# Designing a minibinder against MraZ

A phenylalanine stands out from a helix near the C-terminal end of our target, with methionine, leucine and arginine side chains around it. The target is the transcriptional regulator MraZ from Bacteroidota, and the binder is a 65-residue protein with four helices.

Target sequence: MIRFSAKHSALIDDKGRVVLPSSLKKAMGELADLPLVIEKDIYKPCLNIFPEKYWNQRLELIERQLNQFDEEDDDLLADIYENYTTVTMAPNGRINIPADFMEYAGISREVVFIGKGKSIRMWDEAQYNTAREGRKPLREMFRERLGNNPENSEG

Starting binder: SMTKLQQLAQLVKDNPGLTMEEFQDFIRSAMRERGFSEKAIQELLDEVDEYNLDTLKKIVIEEAQ

All structures and binding outcomes here are computed predictions, not measurements.

That phenylalanine is target Phe142. In the starting design, binder Leu5, Phe23, Leu44, Val48, Ile59 and Val60 gather around it, while acidic binder residues pair with the target's arginines and lysines. Each design is made from, and compared with, the best so far, which we call the incumbent.

## E50I and L56Q

Binder Glu50 hydrogen-bonds to target Tyr128 and forms a salt bridge with Arg132, while binder Leu56 grazes target Leu138 and Phe142. Introduced together, E50I and L56Q give a lower predicted affinity, and the starting design remains the incumbent.

The variant cannot be placed reliably on the target. Losing the salt bridge may matter, as may putting a polar amide near hydrophobic residues, but the effects cannot be separated.

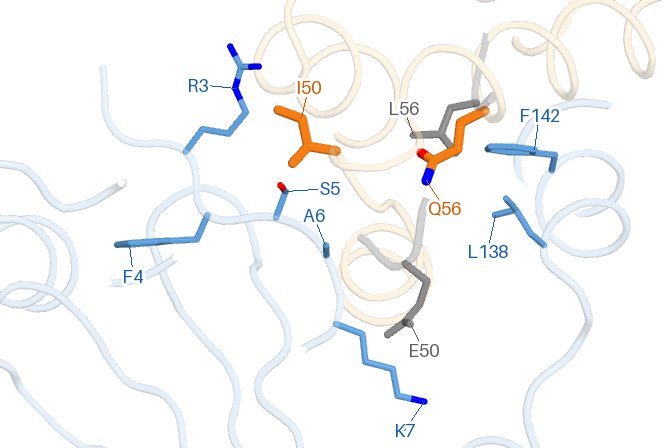
E50I and L56Q, overlaid on the earlier pose near target Ser5, Leu138 and Phe142, with old side chains gray, new ones orange and target residues blue. Only one of the repeated predictions is pictured each time, with dashes for its possible hydrogen bonds; only those that persist from model to model count as bonds in the text.

## L44N and E63W

Binder Leu44 rests against target Met141 and Phe142, and binder Glu63 pairs with target Arg139 and Arg143. What L44N and E63W do is reduce predicted binding, so neither is kept.

No dependable pose emerges. Either substitution could be responsible: asparagine is a poor partner for a hydrophobic patch, and tryptophan cannot form salt bridges.

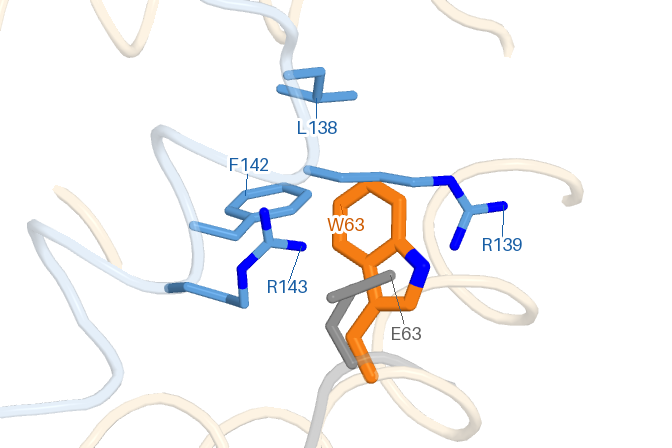
E63W, overlaid on the earlier pose beside target Arg139, Phe142 and Arg143.

## Q24M and N52S

Neither binder Gln24, in helix 2, nor Asn52, in a loop, has a steady partner on the target. Q24M and N52S make predicted binding essentially no different, and the incumbent stays.

Binder Met24 remains unengaged, and Ser52 only brushes target Gly115 and Lys116. Such marginal contact probably offers little to gain.

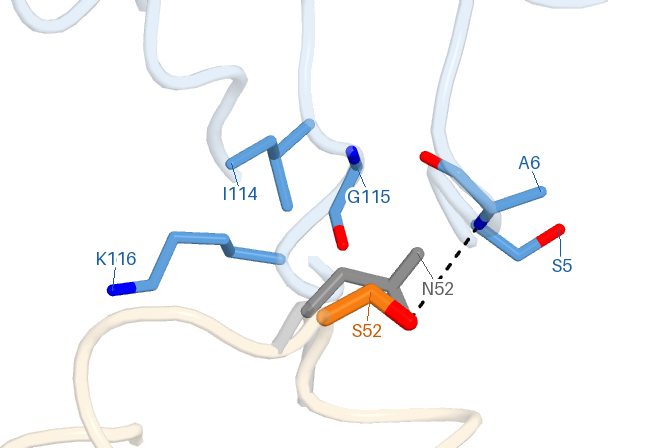
N52S near target Gly115 and Lys116, with the old binder overlaid on the new pose.

## N52D

Binder Asn52, still without a lasting target contact, now exchanges its amide for a carboxylate. With N52D in the binder, predicted affinity is conserved, and the substitution is not carried forward.

Asp52 lies against target Ser5 and Ala6, while binder Asp46 loses its salt bridge to target Lys44. The gain and loss may offset each other.

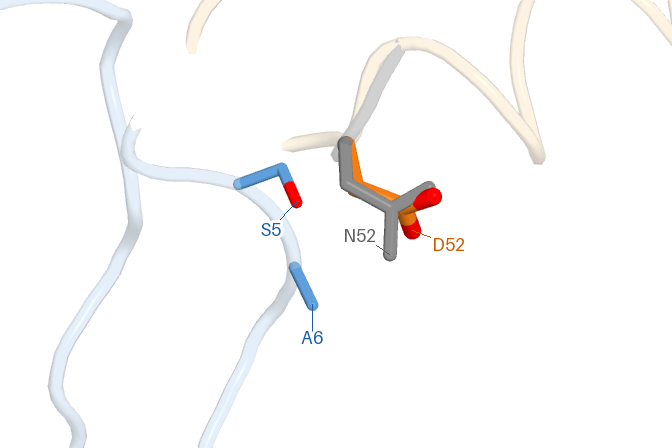
N52D beside target Ser5 and Ala6, with the old binder overlaid on the new pose.

## L5Y and L8F

In helix 1, binder Leu5 contacts target Phe142, Leu146 and Gly147 and shares a backbone hydrogen bond with Leu146, which binder Leu8 just reaches. The effect of L5Y and L8F is to reduce modelled binding, and both are dropped.

The variant's placement is uncertain. The larger aromatic rings may crowd a space that accommodates leucine, since hydrophobic packing also requires matching shapes.

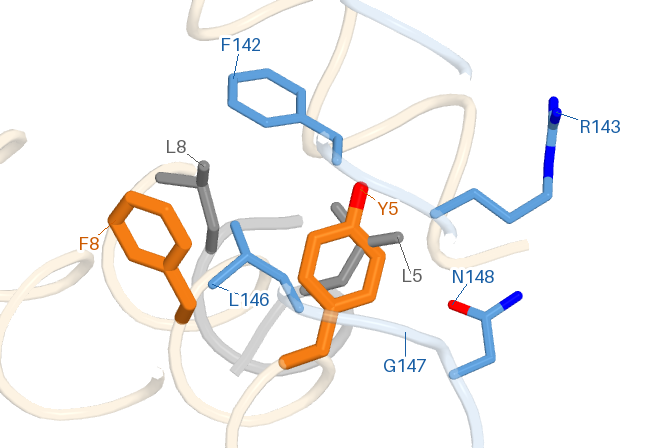
L5Y and L8F near target Phe142, Leu146 and Gly147.

## D14E and I41V

Binder Asp14, in helix 1, and Ile41, in helix 3, make no persistent contact with MraZ. D14E and I41V make computed binding neither stronger nor weaker, so the incumbent stands.

The new residues do not engage the target either, which probably explains why these conservative substitutions matter so little.

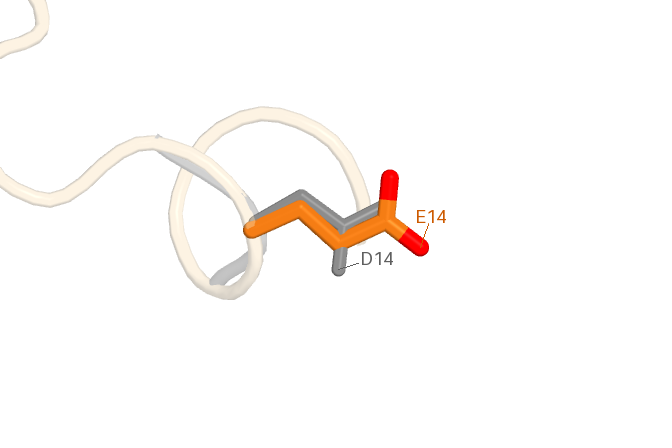
D14E, with the old binder overlaid on the new pose and no target residue close enough to draw.

## E47S and E50L

In helix 3, binder Glu47 forms salt bridges with target Arg132 and Arg135 and lies against Leu138 and Met141. Binder Glu50 engages target Tyr128 and Arg132. Introduced into the binder, E47S and E50L give a greatly improved predicted affinity. This design becomes the incumbent.

Ser47 makes only glancing contact, but Leu50 nestles among target Trp123, Tyr128, Ala131, Arg132 and Arg135, its backbone hydrogen-bonded to Tyr128. Binder Met20 also gains contact with target Lys116, and binder Asp49 pairs with target Lys44.

Aromatic rings and the aliphatic stems of arginines plausibly reward a nonpolar partner more than exposed charge pairs, although neither substitution is tested alone. The earlier E50I design may have suffered from isoleucine's different branching, from L56Q, or from retaining Glu47.

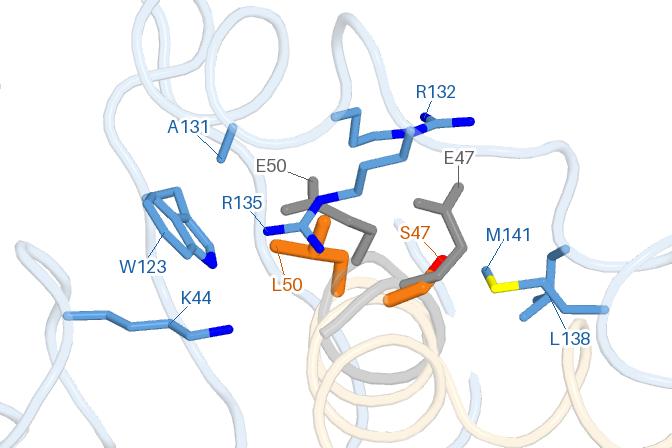
E47S and E50L among target Trp123, Ala131, Arg132 and Arg135, with the old binder overlaid on the new pose.

## D54P

In the incumbent, binder Asp54 of helix 4 hydrogen-bonds to target Ser5, including from backbone to backbone. What D54P does is sharply reduce predicted binding, and it is discarded.

Pro54 still touches target Ser5, but the hydrogen bonds vanish, and binder Asn52 and Leu53 lose packing against target Lys7 and Ser5, respectively. Proline has neither a backbone NH nor a polar side chain, which likely undoes the pairing.

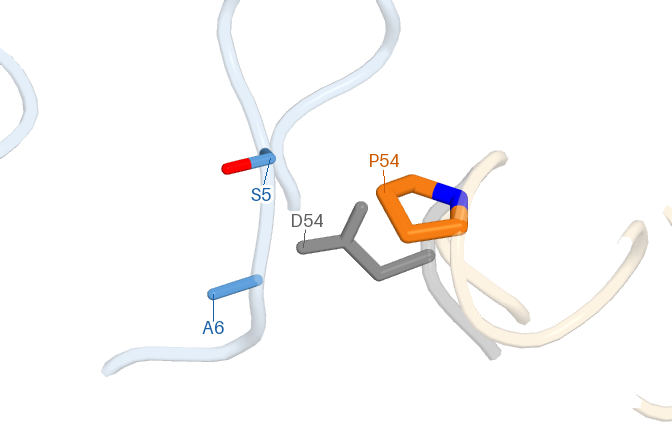
D54P beside target Ser5 and Ala6.

## N52D alongside Ser47 and Leu50

Binder Asn52 now hydrogen-bonds to the backbone of target Ser5 and contacts Ala6 and Lys7. Here N52D makes predicted binding stronger, and it joins the incumbent.

Asp52 keeps the packing but loses the hydrogen bond, so its own contacts do not explain the gain. Elsewhere, binder Thr19 meets target Lys118, binder Met20 forms a backbone hydrogen bond with target Lys116, and binder Asp54 reaches target Ala6. A negative charge may help once this loop sits against target Lys7. Notice that the same substitution is neutral in the starting design: context matters.

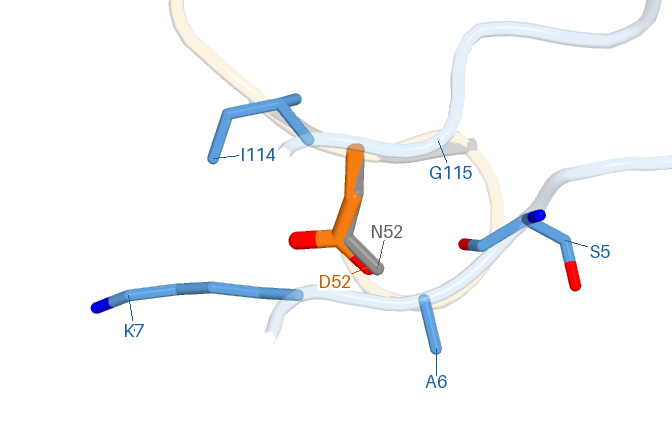
N52D beside target Ser5, Ala6 and Lys7.

## R34Y

Binder Arg34, in helix 2, hydrogen-bonds to target Asn149 and the backbone of Arg145 and Asn148, and leans on Leu146 and Asn148. Introducing R34Y gives about the same predicted affinity, and the incumbent is retained.

Tyr34 lies along target Leu146, Asn148, Asn149 and Pro150 without those hydrogen bonds. Ring packing may compensate for them.

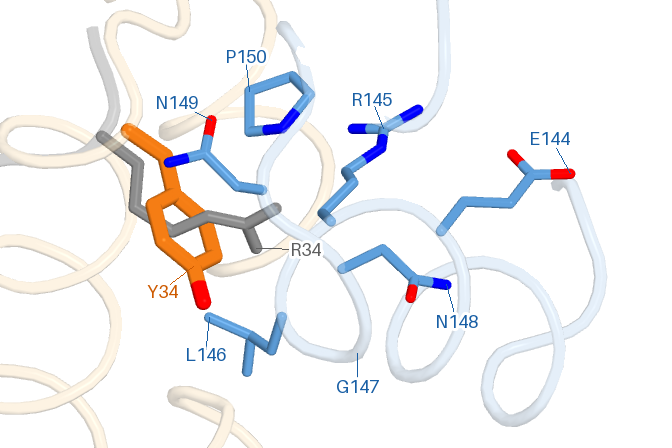
R34Y near target Leu146, Asn148, Asn149 and Pro150.

## D46E

Binder Asp46, in helix 3, hydrogen-bonds through its backbone to target Lys44. D46E basically leaves predicted binding as it was and is not adopted.

Glu46 keeps that bond and adds a salt bridge to target Arg135, while the binder's Thr19 contact and Met20 backbone bond disappear. An extra salt bridge need not bring a net gain.

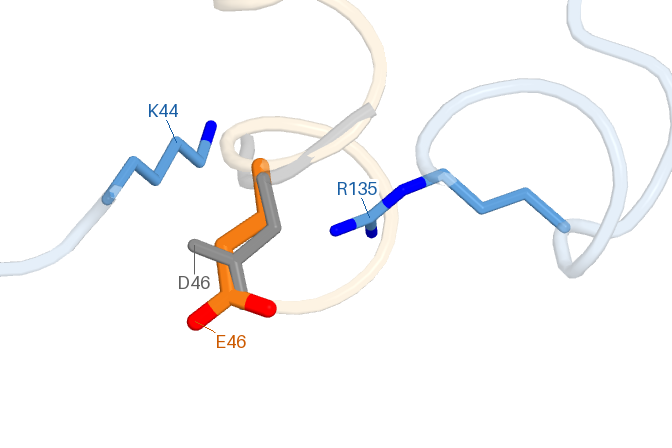
D46E with target Lys44 and Arg135.

## R34N and D46Q

Binder Arg34 engages the target's tail around Asn148, and the backbone of binder Asp46 holds target Lys44. R34N and D46Q make no appreciable difference to computed binding, and the incumbent stays.

Asn34 touches only target Pro150, while Gln46 preserves the backbone bond. Neither original charge appears essential, which makes sense at position 46 if its backbone does the work.

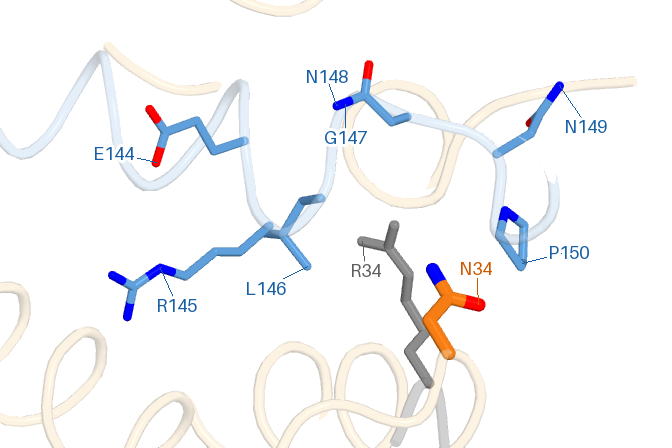
R34N beside the target segment from Glu144 to Pro150.

## M20W and I59Q

Binder Met20 lies against target Lys116 and bonds to its backbone, while binder Ile59 covers target Arg139 and Phe142. With M20W and I59Q introduced, predicted affinity is compromised, and both are set aside.

Trp20 retains the packing without the hydrogen bond, and Gln59 only skims target Leu138, Arg139 and Phe142. Binder Phe23 also loses contact with Phe142. A loosened hydrophobic cluster is a plausible cause, though the bulky tryptophan may contribute.

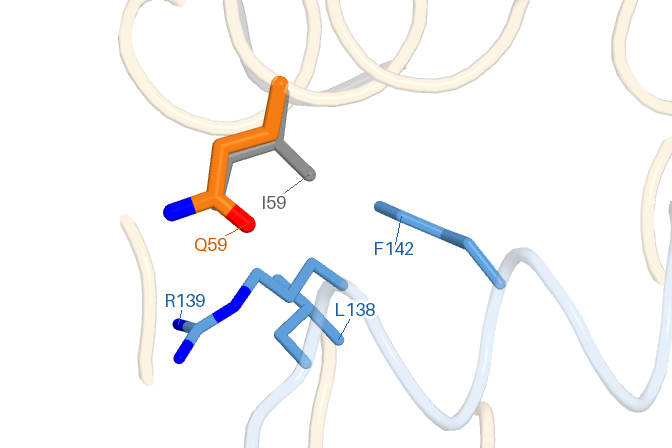
I59Q near target Leu138, Arg139 and Phe142.

## A40I and L44I

In helix 3, binder Ala40 hydrogen-bonds through its backbone to target Arg145, and binder Leu44 contacts target Met141, Phe142 and Arg145. What A40I and L44I do is boost predicted binding, and both enter the incumbent.

Ile40 keeps the bond and adds packing against target Arg145, Ile44 retains the leucine's partners, and binder Ile27 reaches target Leu146. Fuller nonpolar coverage of this target helix is the likely benefit, with the credit belonging to the pair.

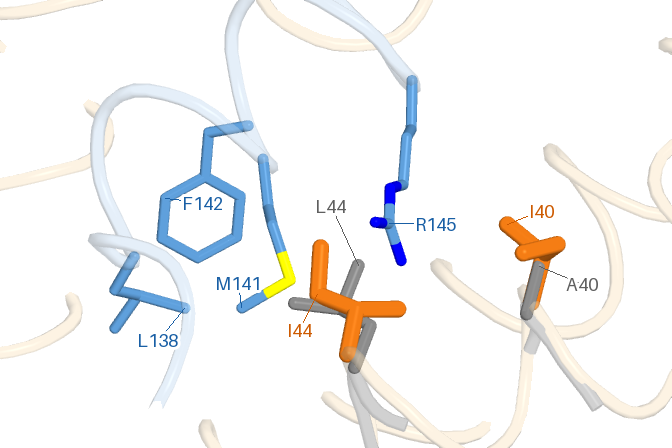
A40I and L44I beside target Met141, Phe142 and Arg145.

## L50D and D52P

Binder Leu50 sits among target Trp123, Ala131, Arg132 and Arg135, and binder Asp52 rests on target Ala6 and Lys7. L50D and D52P make predicted binding much weaker, so the incumbent holds.

Asp50 trades that packing for salt bridges with target Lys44 and Arg135. Pro52 touches target Ala6 and Ile114 but no longer Lys7. The charge pairs probably cannot replace leucine's fit, and proline may also distort the loop.

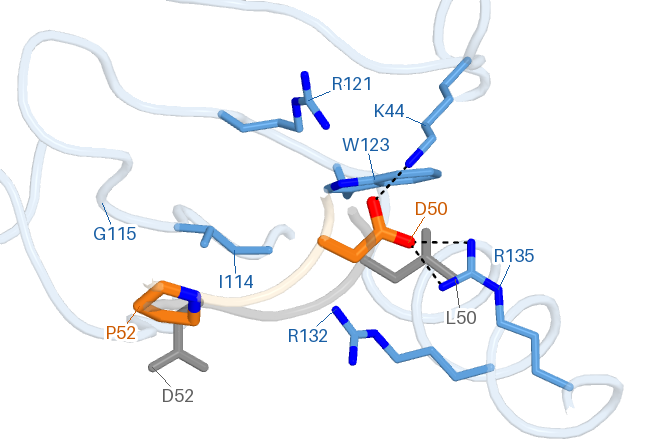
L50D and D52P near target Lys44, Ile114, Trp123 and Arg135.

## L50D and D54E

Binder Leu50 occupies the patch beside target Trp123, while binder Asp54 hydrogen-bonds to target Ser5 and touches Ala6. Introduced together, L50D and D54E give a greatly compromised predicted affinity, and neither is kept.

Asp50 again exchanges packing for salt bridges with target Lys44 and Arg135. Glu54 touches target Ser5 without hydrogen-bonding, and binder Leu53 loses its backbone bond to Ser5. Suspicion falls on L50D, which recurs in these poor designs, but its companion could be damaging in each.

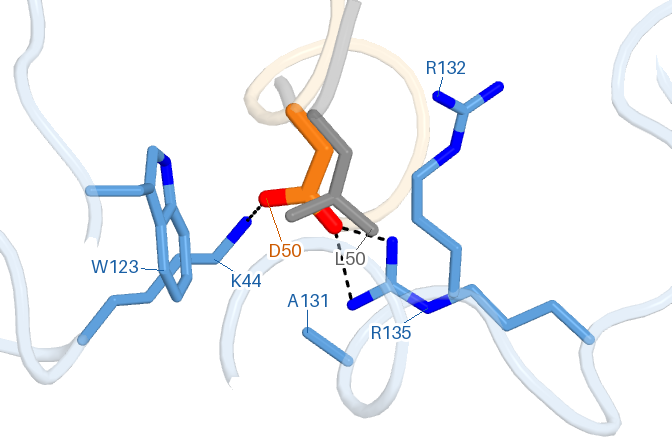
L50D among target Lys44, Trp123, Arg132 and Arg135.

## The resulting design: A40I, L44I, E47S, E50L and N52D

The best design overall carries these five substitutions and is predicted to bind far better than the start, with a confidently modelled interface.

Final binder: SMTKLQQLAQLVKDNPGLTMEEFQDFIRSAMRERGFSEKIIQEILDSVDLYDLDTLKKIVIEEAQ

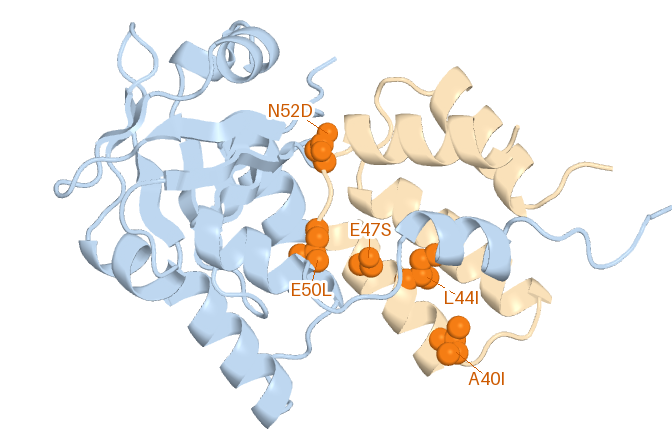
The whole final complex, with the target pale blue, the binder pale orange and side chains that differ from the start as orange spheres.

## What MraZ wants from a binder

The predictions favor a hydrophobic enclosure around target Phe142, built from binder positions 5, 23, 44, 48, 59 and 60, with isoleucines at 40 and 44 covering target Arg145. They also favor leucine at binder position 50, beside target Trp123, together with a small serine at 47.

Along the target's N-terminal segment, the preferred binder has aspartates at 52 and 54, with the backbones of positions 53 and 54 bonded to target Ser5. Acidic binder residues 43, 49, 62 and 63 meet the surrounding basic side chains, although their contributions are not isolated. Binder positions 34 and 46 tolerate the replacements tried.

The clearest thing to avoid is proline at binder position 54. With less certainty, because the evidence comes from paired substitutions, the predictions also disfavor aspartate at 50, proline at 52, glutamate at 54, polar amides at 44 or 59, and aromatic bulk at 5 and 8. Although this site is rich in positive charge, well-fitted packing and intact backbone hydrogen bonds appear to be worth more than additional salt bridges.